# Side-chain swaps in a nanobody against a 2Fe-2S ferredoxin

The target was a 2Fe-2S ferredoxin from Ketogulonicigenium vulgare.

Target sequence: MTVLIRPHHLLCLLTFVGKGYTPAFTANMAVIAGRLAGGEALRITDGPDDICAPYMGHCLEGSIAARDAAAARDASVLLGLPIEVGVELTLTPARITVLRAAFAQHTIRTACAACDWAQLCTGIGADGYKQAVL

Starting nanobody, numbered sequentially along the chain: QVQLVESGGGLVQAGGSLRLSCAASGSTSSIYAVGWYRQAPGKERELVAAIRRSDDATYYADSVKGRFTISRDNAKNTVYLQMNSLKPEDTAVYYCAANTEDSVTLYWGQGTQVTVSS

A model of the two together, with the target as the first chain:
Amino acid sequence: MTVLIRPHHLLCLLTFVGKGYTPAFTANMAVIAGRLAGGEALRITDGPDDICAPYMGHCLEGSIAARDAAAARDASVLLGLPIEVGVELTLTPARITVLRAAFAQHTIRTACAACDWAQLCTGIGADGYKQAVL
Amino acid sequence: QVQLVESGGGLVQAGGSLRLSCAASGSTSSIYAVGWYRQAPGKERELVAAIRRSDDATYYADSVKGRFTISRDNAKNTVYLQMNSLKPEDTAVYYCAANTEDSVTLYWGQGTQVTVSS
Repeated sequence: MTVLIRPHHLLCLLTFVGKGYTPAFTANMAVIAGRLAGGEALRITDGPDDICAPYMGHCLEGSIAARDAAAARDASVLLGLPIEVGVELTLTPARITVLRAAFAQHTIRTACAACDWAQLCTGIGADGYKQAVL
Repeated sequence: QVQLVESGGGLVQAGGSLRLSCAASGSTSSIYAVGWYRQAPGKERELVAAIRRSDDATYYADSVKGRFTISRDNAKNTVYLQMNSLKPEDTAVYYCAANTEDSVTLYWGQGTQVTVSS
């Protein structure tokens, strides 16, 4: 099966360490991260995605479309492929390495400007992603 | 629509320097970010460096950090890759790619050959 991921959640997956909005949200995100790390393909969506499923309020916020557009623009050049709705890709180790390096260098974080978790994610990137699930 | 043309490639001795240029034409004011990729024979294309237009945020691959510098000149609609301390393993065709503010479509140049002799 293909995991549905909206663009700004690509960034959240890079730094996920088991913290989030609710225990149900974090349990679901850990499962999603494990599937993707195991080589399962993802497909880009513009609606609520598989990460949103236990916390739909987040995915209905007015700022989400803008965050998705920013994440897609940043990631497209860095991955060398258009990050648009319907595109399928695998998070290979090489792709994770590029995205994490870009995250640590702040070149992919336009979508993070208004994120409640931005400072936590900055620390995780600065520490080399040691506790990250992905 | 954006068109990209790379230039500045050539043959250079190890330890030498080259400056690559990525000249943009067309709807250049809409360019969001520019990246430099390279591809050696028999290898996958890899991202070398990137720059975001809005704030000049840069990315460098570990293999080139400290040796390569990406920069831009808005007046000339050109992004540069300054390559110093070149090594034979930097030998590749170098491509630039860009996207725009309103799309994730990537526009690619034709590539320029860089050959570093030992």

All structures and outcomes here are predictions, and none rests on a binding measurement.

## 1. Y32H+N99T+S103T

Binder Y32, in CDR1, lay against target R73 and D74 and hydrogen-bonded to D74 and T110. In CDR3, N99 bonded to the target's R73 backbone and rested on V77, while S103 had no lasting contact.

The mutant ranked lower than the starting design, which remained the current lead. Its placement on the target was uncertain. Shorter side chains at 32 and 99 may have fallen short of their partners, but the swaps could not be judged separately.

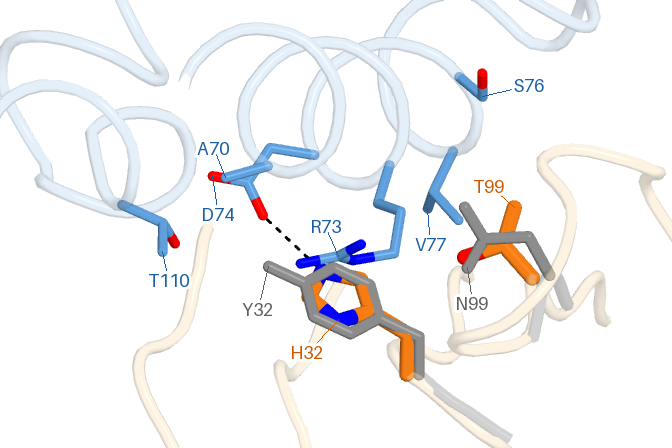
Y32H and N99T near target R73, D74, V77 and T110, with old side chains in gray, new ones in orange and target residues in blue. Here and below, any dashes link polar atoms that lie close in one sampled model; the text goes by what most predictions agree on, which may be fewer bonds.

## 2. Y59F+T100N+T105I

The ring of Y59, in CDR2, sat against target L78, A101, A102 and T107. In CDR3, T100 grazed target R73 and T105 grazed target P82.

These swaps were predicted to destabilize the complex and were dropped. No reliable binding geometry emerged. Phenylalanine keeps the ring, and the lost hydroxyl had no identified hydrogen bond, so the old contacts offered no clear explanation.

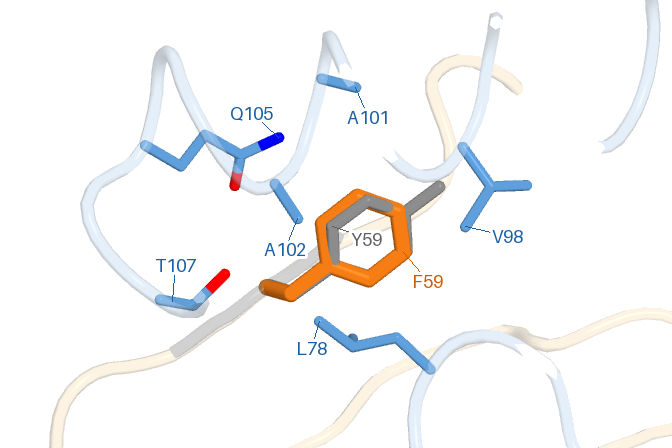
Y59F overlaid on the earlier pose, beside target L78, A101, A102 and T107.

## 3. R53M

Binder R53, in CDR2, made no persistent contact with the target.

The mutant ranked higher and became the current lead. M53 also stayed clear of the target, so contacts did not explain the gain. Removing a positive charge next to binder R52 might have helped the loop indirectly.

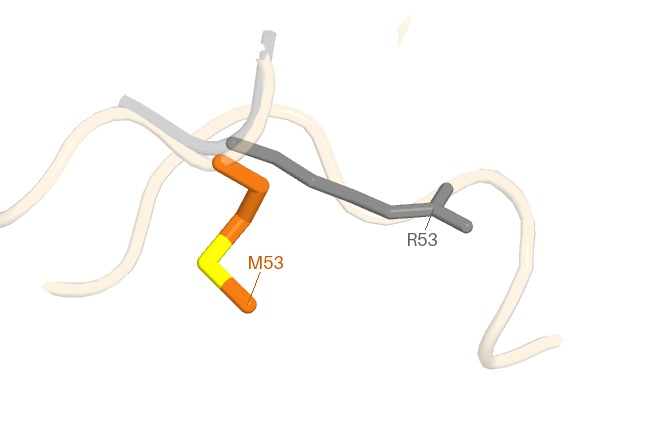
R53M, with no target residue near enough to be drawn.

## 4. Y32K+V34N+R52H

Binder Y32 covered target R73 and D74, and V34, also in CDR1, brushed target V77. R52, in CDR2, formed a salt bridge with target D74, lay against T107, and hydrogen-bonded to T110 and the backbone of H106 and T107.

Ranking far lower, this mutant was discarded. It could not be placed with confidence. Histidine is shorter than arginine and mostly neutral, so it probably could not sustain that network, though the other two swaps may have contributed.

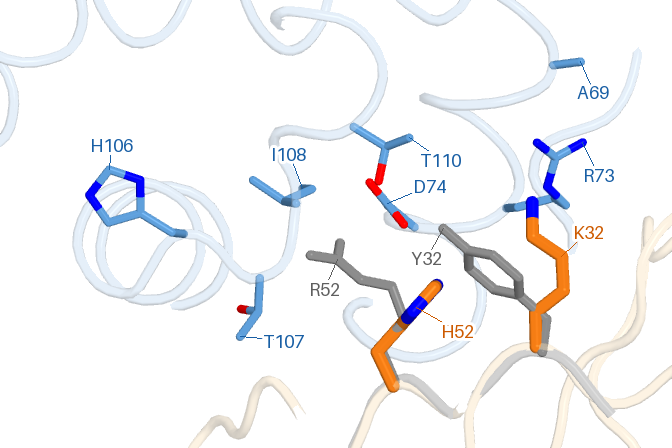
R52H and Y32K overlaid on the earlier pose, near target R73, D74, H106, T107 and T110.

## 5. Y32K+G35S+A50V

Besides Y32, with its bonds to target D74 and T110, two small binder residues changed. G35, in CDR1, skimmed target V77, and A50, in CDR2, skimmed V77 and L78.

The combination was predicted to destabilize the complex severely, and the current lead stood. The mutant's orientation was unresolved. Lysine could in principle pair with target D74, but it lacks tyrosine's flat face, and extra bulk at 35 and 50 may have crowded the target helix.

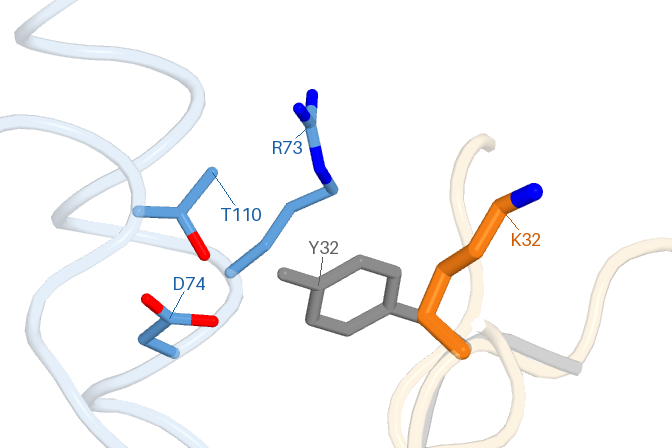
Y32K overlaid on the earlier pose, beside target R73, D74 and T110.

## 6. T58L

Binder T58, in CDR2, made only glancing contact with target Q105 and T107.

The ranking was essentially unchanged, and threonine was retained. L58 touched the same two residues just as lightly. Binder Y37 and R45 gained hydrogen bonds to the target backbone at L78 and G80, respectively, while R52 lost its packing against target T107. The side chain at 58 seemed to contribute little.

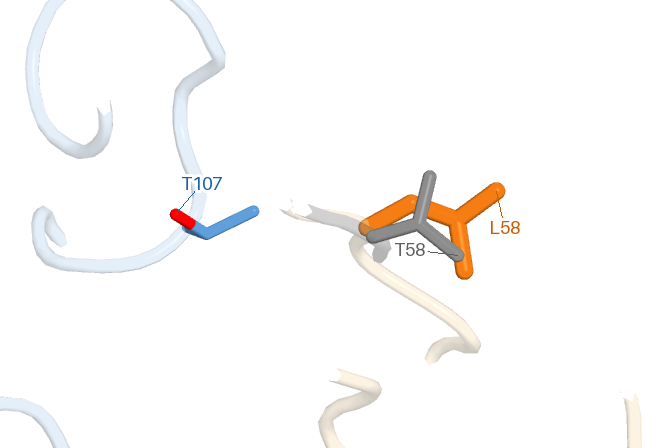
T58L next to target T107.

## 7. G35Y

Binder G35, which has no side chain, lay just within reach of target V77.

Tyrosine here ranked far lower and was not kept. No dependable pose was found. Since this swap came alone, the loss belonged to position 35, where a large ring probably had no room between the nanobody's sheet and the target helix.

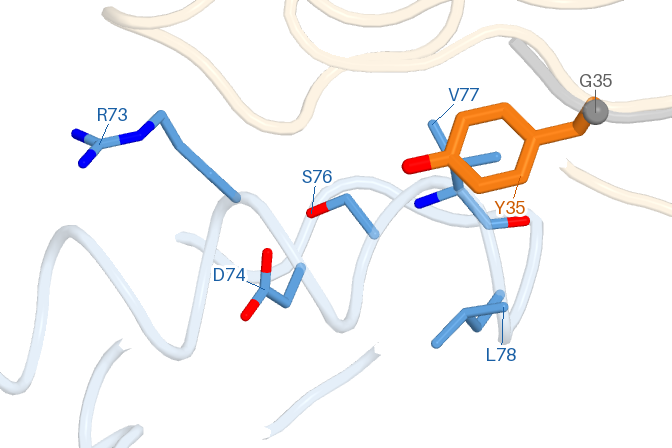
G35Y overlaid on the earlier pose, facing target D74, V77 and L78.

## 8. S54K+A57S

Both positions lie in CDR2. S54 had no regular partner, while the methyl group of A57 rested on target T107.

The pair was predicted to destabilize the complex and was set aside. K54 gained a hydrogen bond to target T110, but S57 only grazed T107. Binder Y37 picked up a bond to the target's L78 backbone, while three others disappeared: binder Y32 to target T110, R52 to the H106 backbone, and the E101 backbone to R73. The new bonds apparently did not make up for those disturbed.

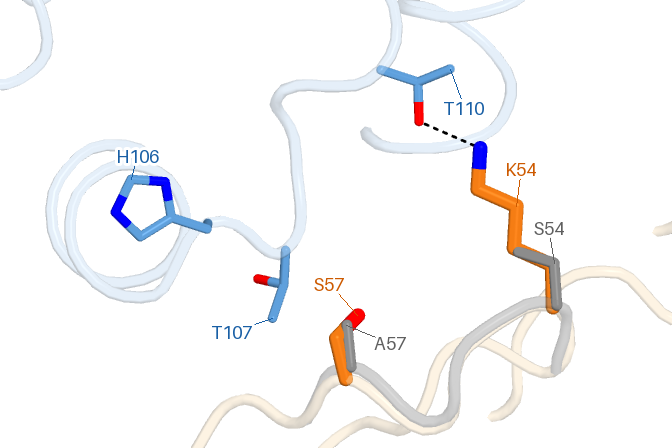
A57S and S54K near target H106, T107 and T110.

## 9. I31L+A57K

Binder I31, in CDR1, had no consistent contact, and A57 sat against target T107.

This mutant fell far below the current lead in rank. Its position on the target was left in doubt. A long, charged lysine where a methyl had fitted was the likelier cause, although an effect of L31 on the shape of CDR1 could not be excluded.

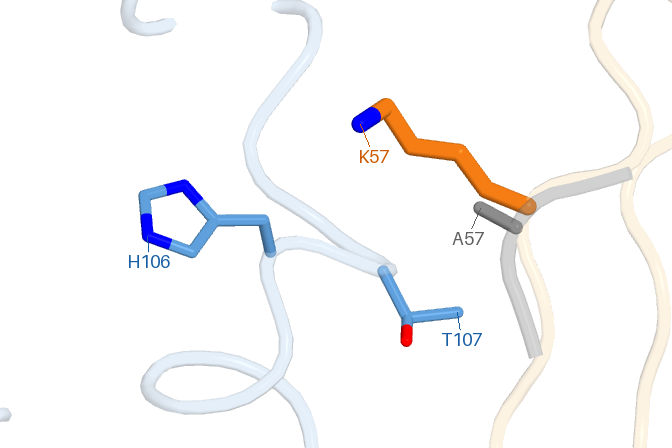
A57K beside target H106 and T107.

## 10. A33Y+A57G+N99S

Binder A33, in CDR1, touched only target V77. A57 leaned on target T107, and N99 contacted target V77 and bonded to the R73 backbone.

Together the swaps were predicted to stabilize the complex, and all three entered the current lead. Y33 spread across target D74, V77 and L78 and hydrogen-bonded to both the side chain and backbone of T107. G57 and S99 kept only faint contacts, and the bonds from binder Y32 to target T110 and from the binder's E101 backbone to target R73 were lost. Filling space at 33 plausibly outweighed these losses, though that swap was not tested alone.

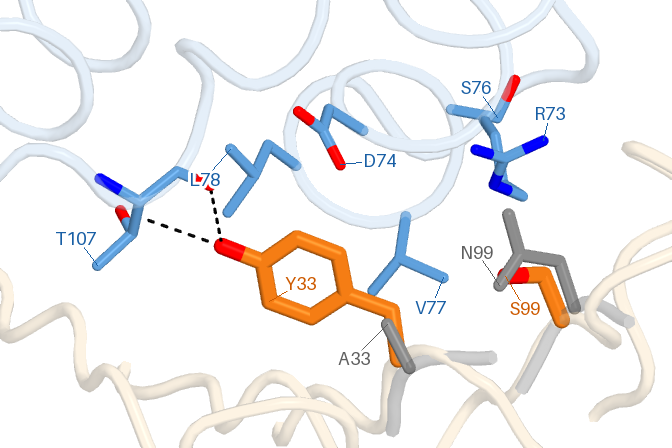
A33Y and N99S among target R73, D74, V77, L78 and T107.

## 11. L106E

Binder L106, in CDR3, nestled against target S76, V77, G80 and L81, where the helix gives way to a loop.

Glutamate was predicted to destabilize the complex strongly, so leucine stayed. The mutant had no trustworthy pose. This patch is uncharged and largely nonpolar, and a carboxylate buried there would probably lose its water without gaining a countercharge.

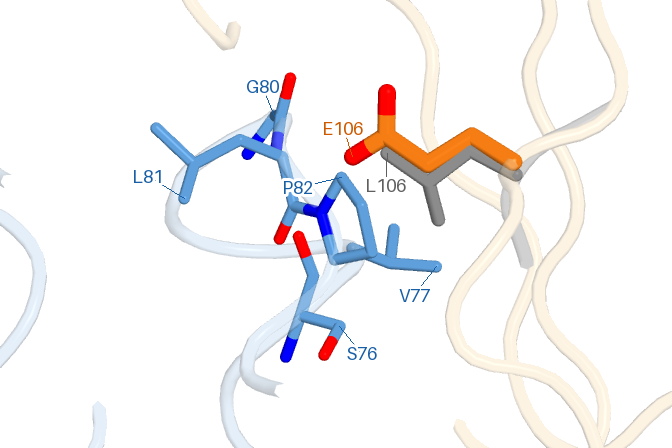
L106E overlaid on the earlier pose, against target S76, V77, G80 and L81.

## 12. R52D+G57D+S99I

Binder R52 linked target D74 to the H106–T110 loop. G57 lightly touched target T107, and S99 lightly touched target R73 and V77.

The mutant ranked much lower and was abandoned. No clear arrangement of the two chains emerged. Aspartate at 52 would put a negative charge opposite target D74, likely turning attraction into repulsion. The second aspartate and the branched isoleucine may have added to the cost.

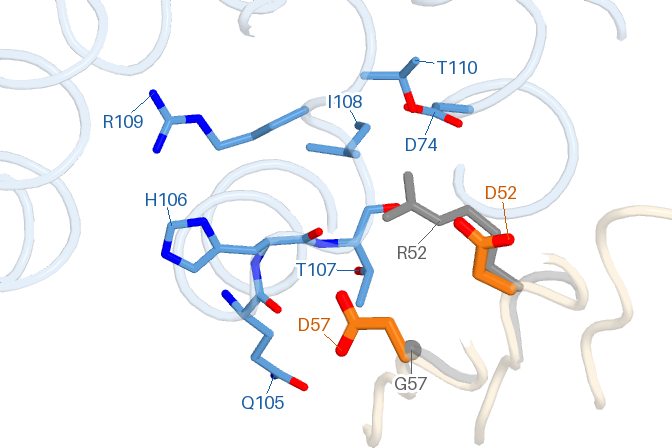
R52D and G57D overlaid on the earlier pose, near target D74, H106, T107 and T110.

## 13. R52L

Here R52 changed alone. It had supplied the salt bridge to target D74 and hydrogen bonds to H106, T107 and T110.

A large destabilization of the complex was predicted, and arginine was kept. The mutant could not be positioned reliably. Leucine offers nonpolar bulk but neither charge nor side-chain hydrogen-bond donors, which suggested that this site depends on arginine's polar tip.

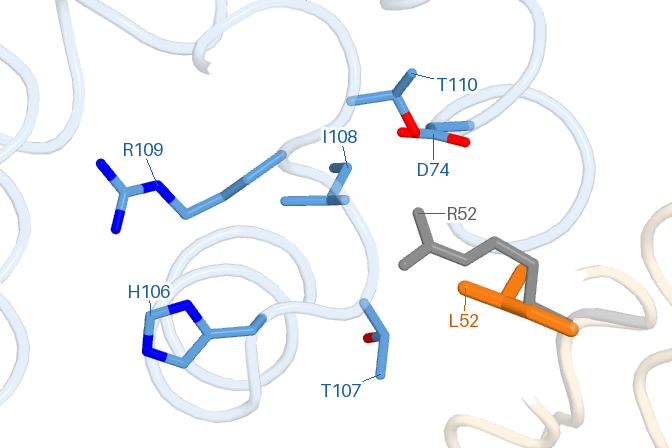
R52L overlaid on the earlier pose, between target D74 and residues H106 to T110.

## 14. R52L+T58Y+Y59W

All three positions lie in CDR2. R52 paired with target D74, T58 skirted target Q105 and T107, and Y59 at this stage lay on target V98 and A101.

The triple mutant ranked far lower, leaving the current lead in place. Its pose was again uncertain. R52L alone had already caused a large drop, so little could be learned about the two larger rings, except that they did not rescue it.

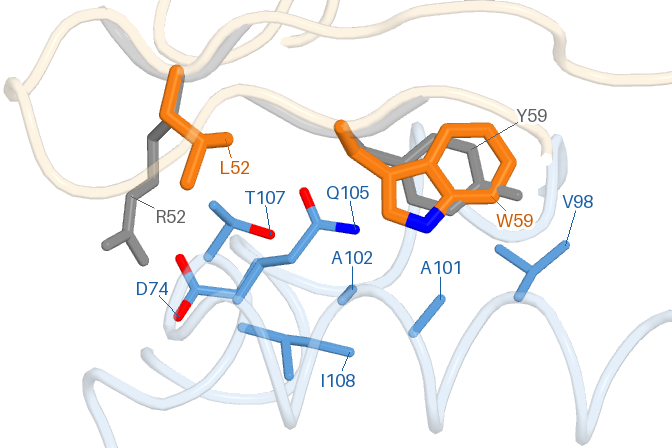
R52L and Y59W overlaid on the earlier pose, near target D74, V98, A101 and T107.

## 15. Y33M+G57A

Binder Y33 covered target D74, V77 and L78 and hydrogen-bonded to T107, which G57 only brushed.

The mutant ranked higher, and both swaps were carried forward. M33 kept the packing on target D74, V77 and L78 without the hydrogen bonds, and A57 settled back onto T107. Binder Y59 traded target V98 for T107, while R52 lost its packing there. The backbones of binder T58 and Y60 gained bonds to target T107 and Q105, respectively. Flexible methionine and the restored methyl may together have let CDR2 sit closer to the target.

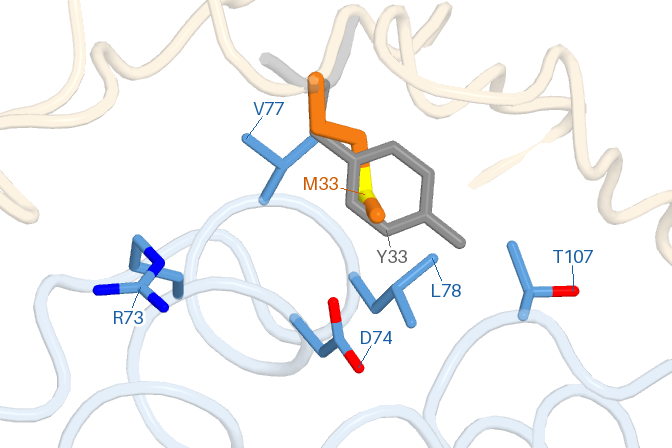
Y33M beside target D74, V77, L78 and T107.

## 16. Y32Q+G35S

Binder Y32 still lay on target R73 and D74 and bonded to D74. G35 was marginally in touch with target V77.

These two swaps were predicted to destabilize the complex greatly, and neither was adopted. No convincing pose was obtained. Glutamine can form hydrogen bonds but lacks a broad ring, and serine adds bulk at a seemingly tight spot, so either could have been responsible.

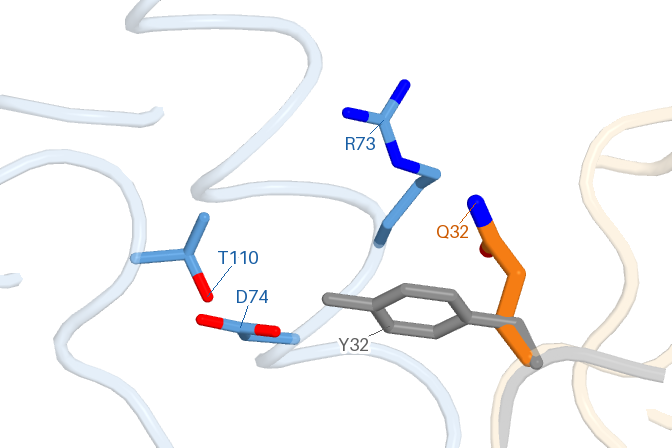
Y32Q overlaid on the earlier pose, near target R73, D74 and T110.

## 17. Y32R+R52I+Y59W

Binder Y32 and R52 both engaged target D74, with R52 also bonding to H106, T107 and T110. Y59 rested on target L78, A101, A102 and T107.

The mutant ranked far below the current lead and was dropped. Its contacts could not be assigned with confidence. Isoleucine, like leucine, cannot make the polar bonds of position 52, and an arginine at 32 apparently did not compensate. The tryptophan's share was unknown.

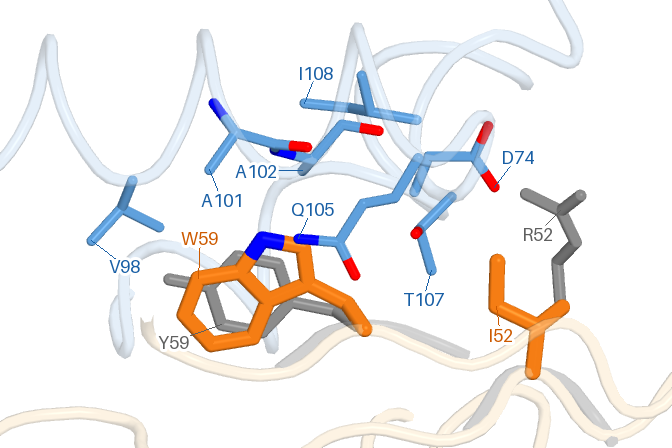
Y59W and R52I overlaid on the earlier pose, near target D74, A101, A102 and T107.

## 18. A50P

Binder A50, at the start of CDR2, only just reached target L78.

Proline ranked far lower, and alanine remained. P50 did press against target L78, but binder M33 and Y59 lost their packing on that residue, and Y37 lost its bond to the L78 backbone. Proline may have displaced these neighbors or distorted its own strand, gaining one contact at the expense of several.

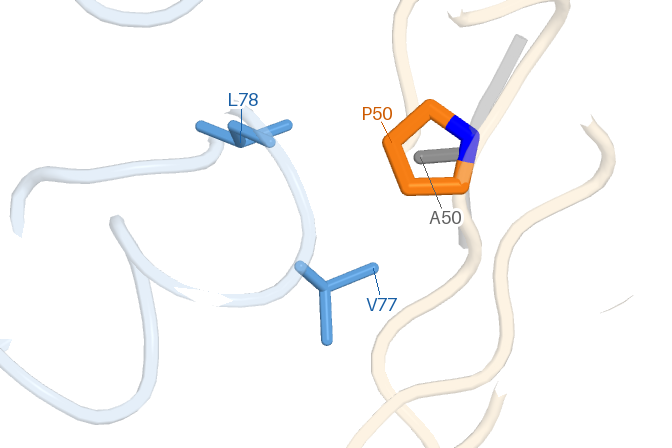
A50P next to target V77 and L78.

## The best design and what the target favors

The best design came from mutant 15 and carried A33M+R53M+N99S, with position 57 back at alanine. It ranked far higher than the start, and its interface was predicted with confidence.

Final sequence: QVQLVESGGGLVQAGGSLRLSCAASGSTSSIYMVGWYRQAPGKERELVAAIRMSDDATYYADSVKGRFTISRDNAKNTVYLQMNSLKPEDTAVYYCAASTEDSVTLYWGQGTQVTVSS

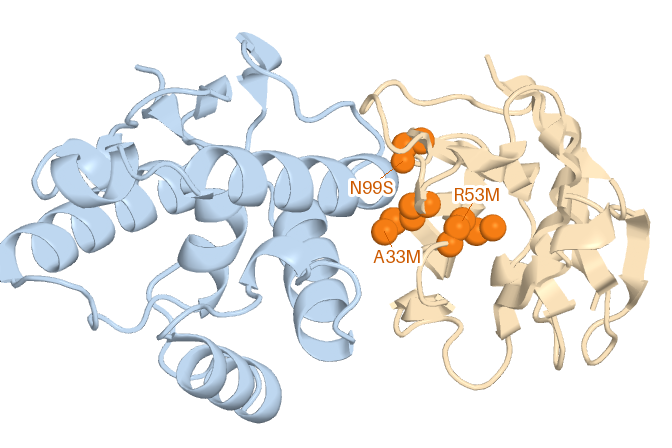
The final complex, with the target in pale blue, the binder in pale orange and side chains that differ from the start as orange spheres.

The predictions favor arginine at binder position 52, joining target D74 to the H106–T110 loop. Every mutant that replaced it ranked far lower, including one with leucine alone. They also favor tyrosines at 32, over target R73 and D74, and at 59, over target L78, A101, A102 and T107, although these two were only ever replaced alongside other swaps.

Around target V77 and L78, the models prefer nonpolar cover: leucine at binder 106 and a larger side chain than alanine at 33, with methionine in the best design. Binder Y37, L47, V104 and W108, which were never varied, extended the interface along this helix and the following loop. Small residues appear to suit binder 35, 50 and 57, while 58 bonded through its backbone and tolerated leucine. M53 helped for reasons the contacts did not reveal, and the effect of S99 was never isolated.

The predictions argue against losing the arginine at 52, placing an acid at 106, a bulky ring at 35 or proline at 50, and, less certainly, putting a charged side chain at 57.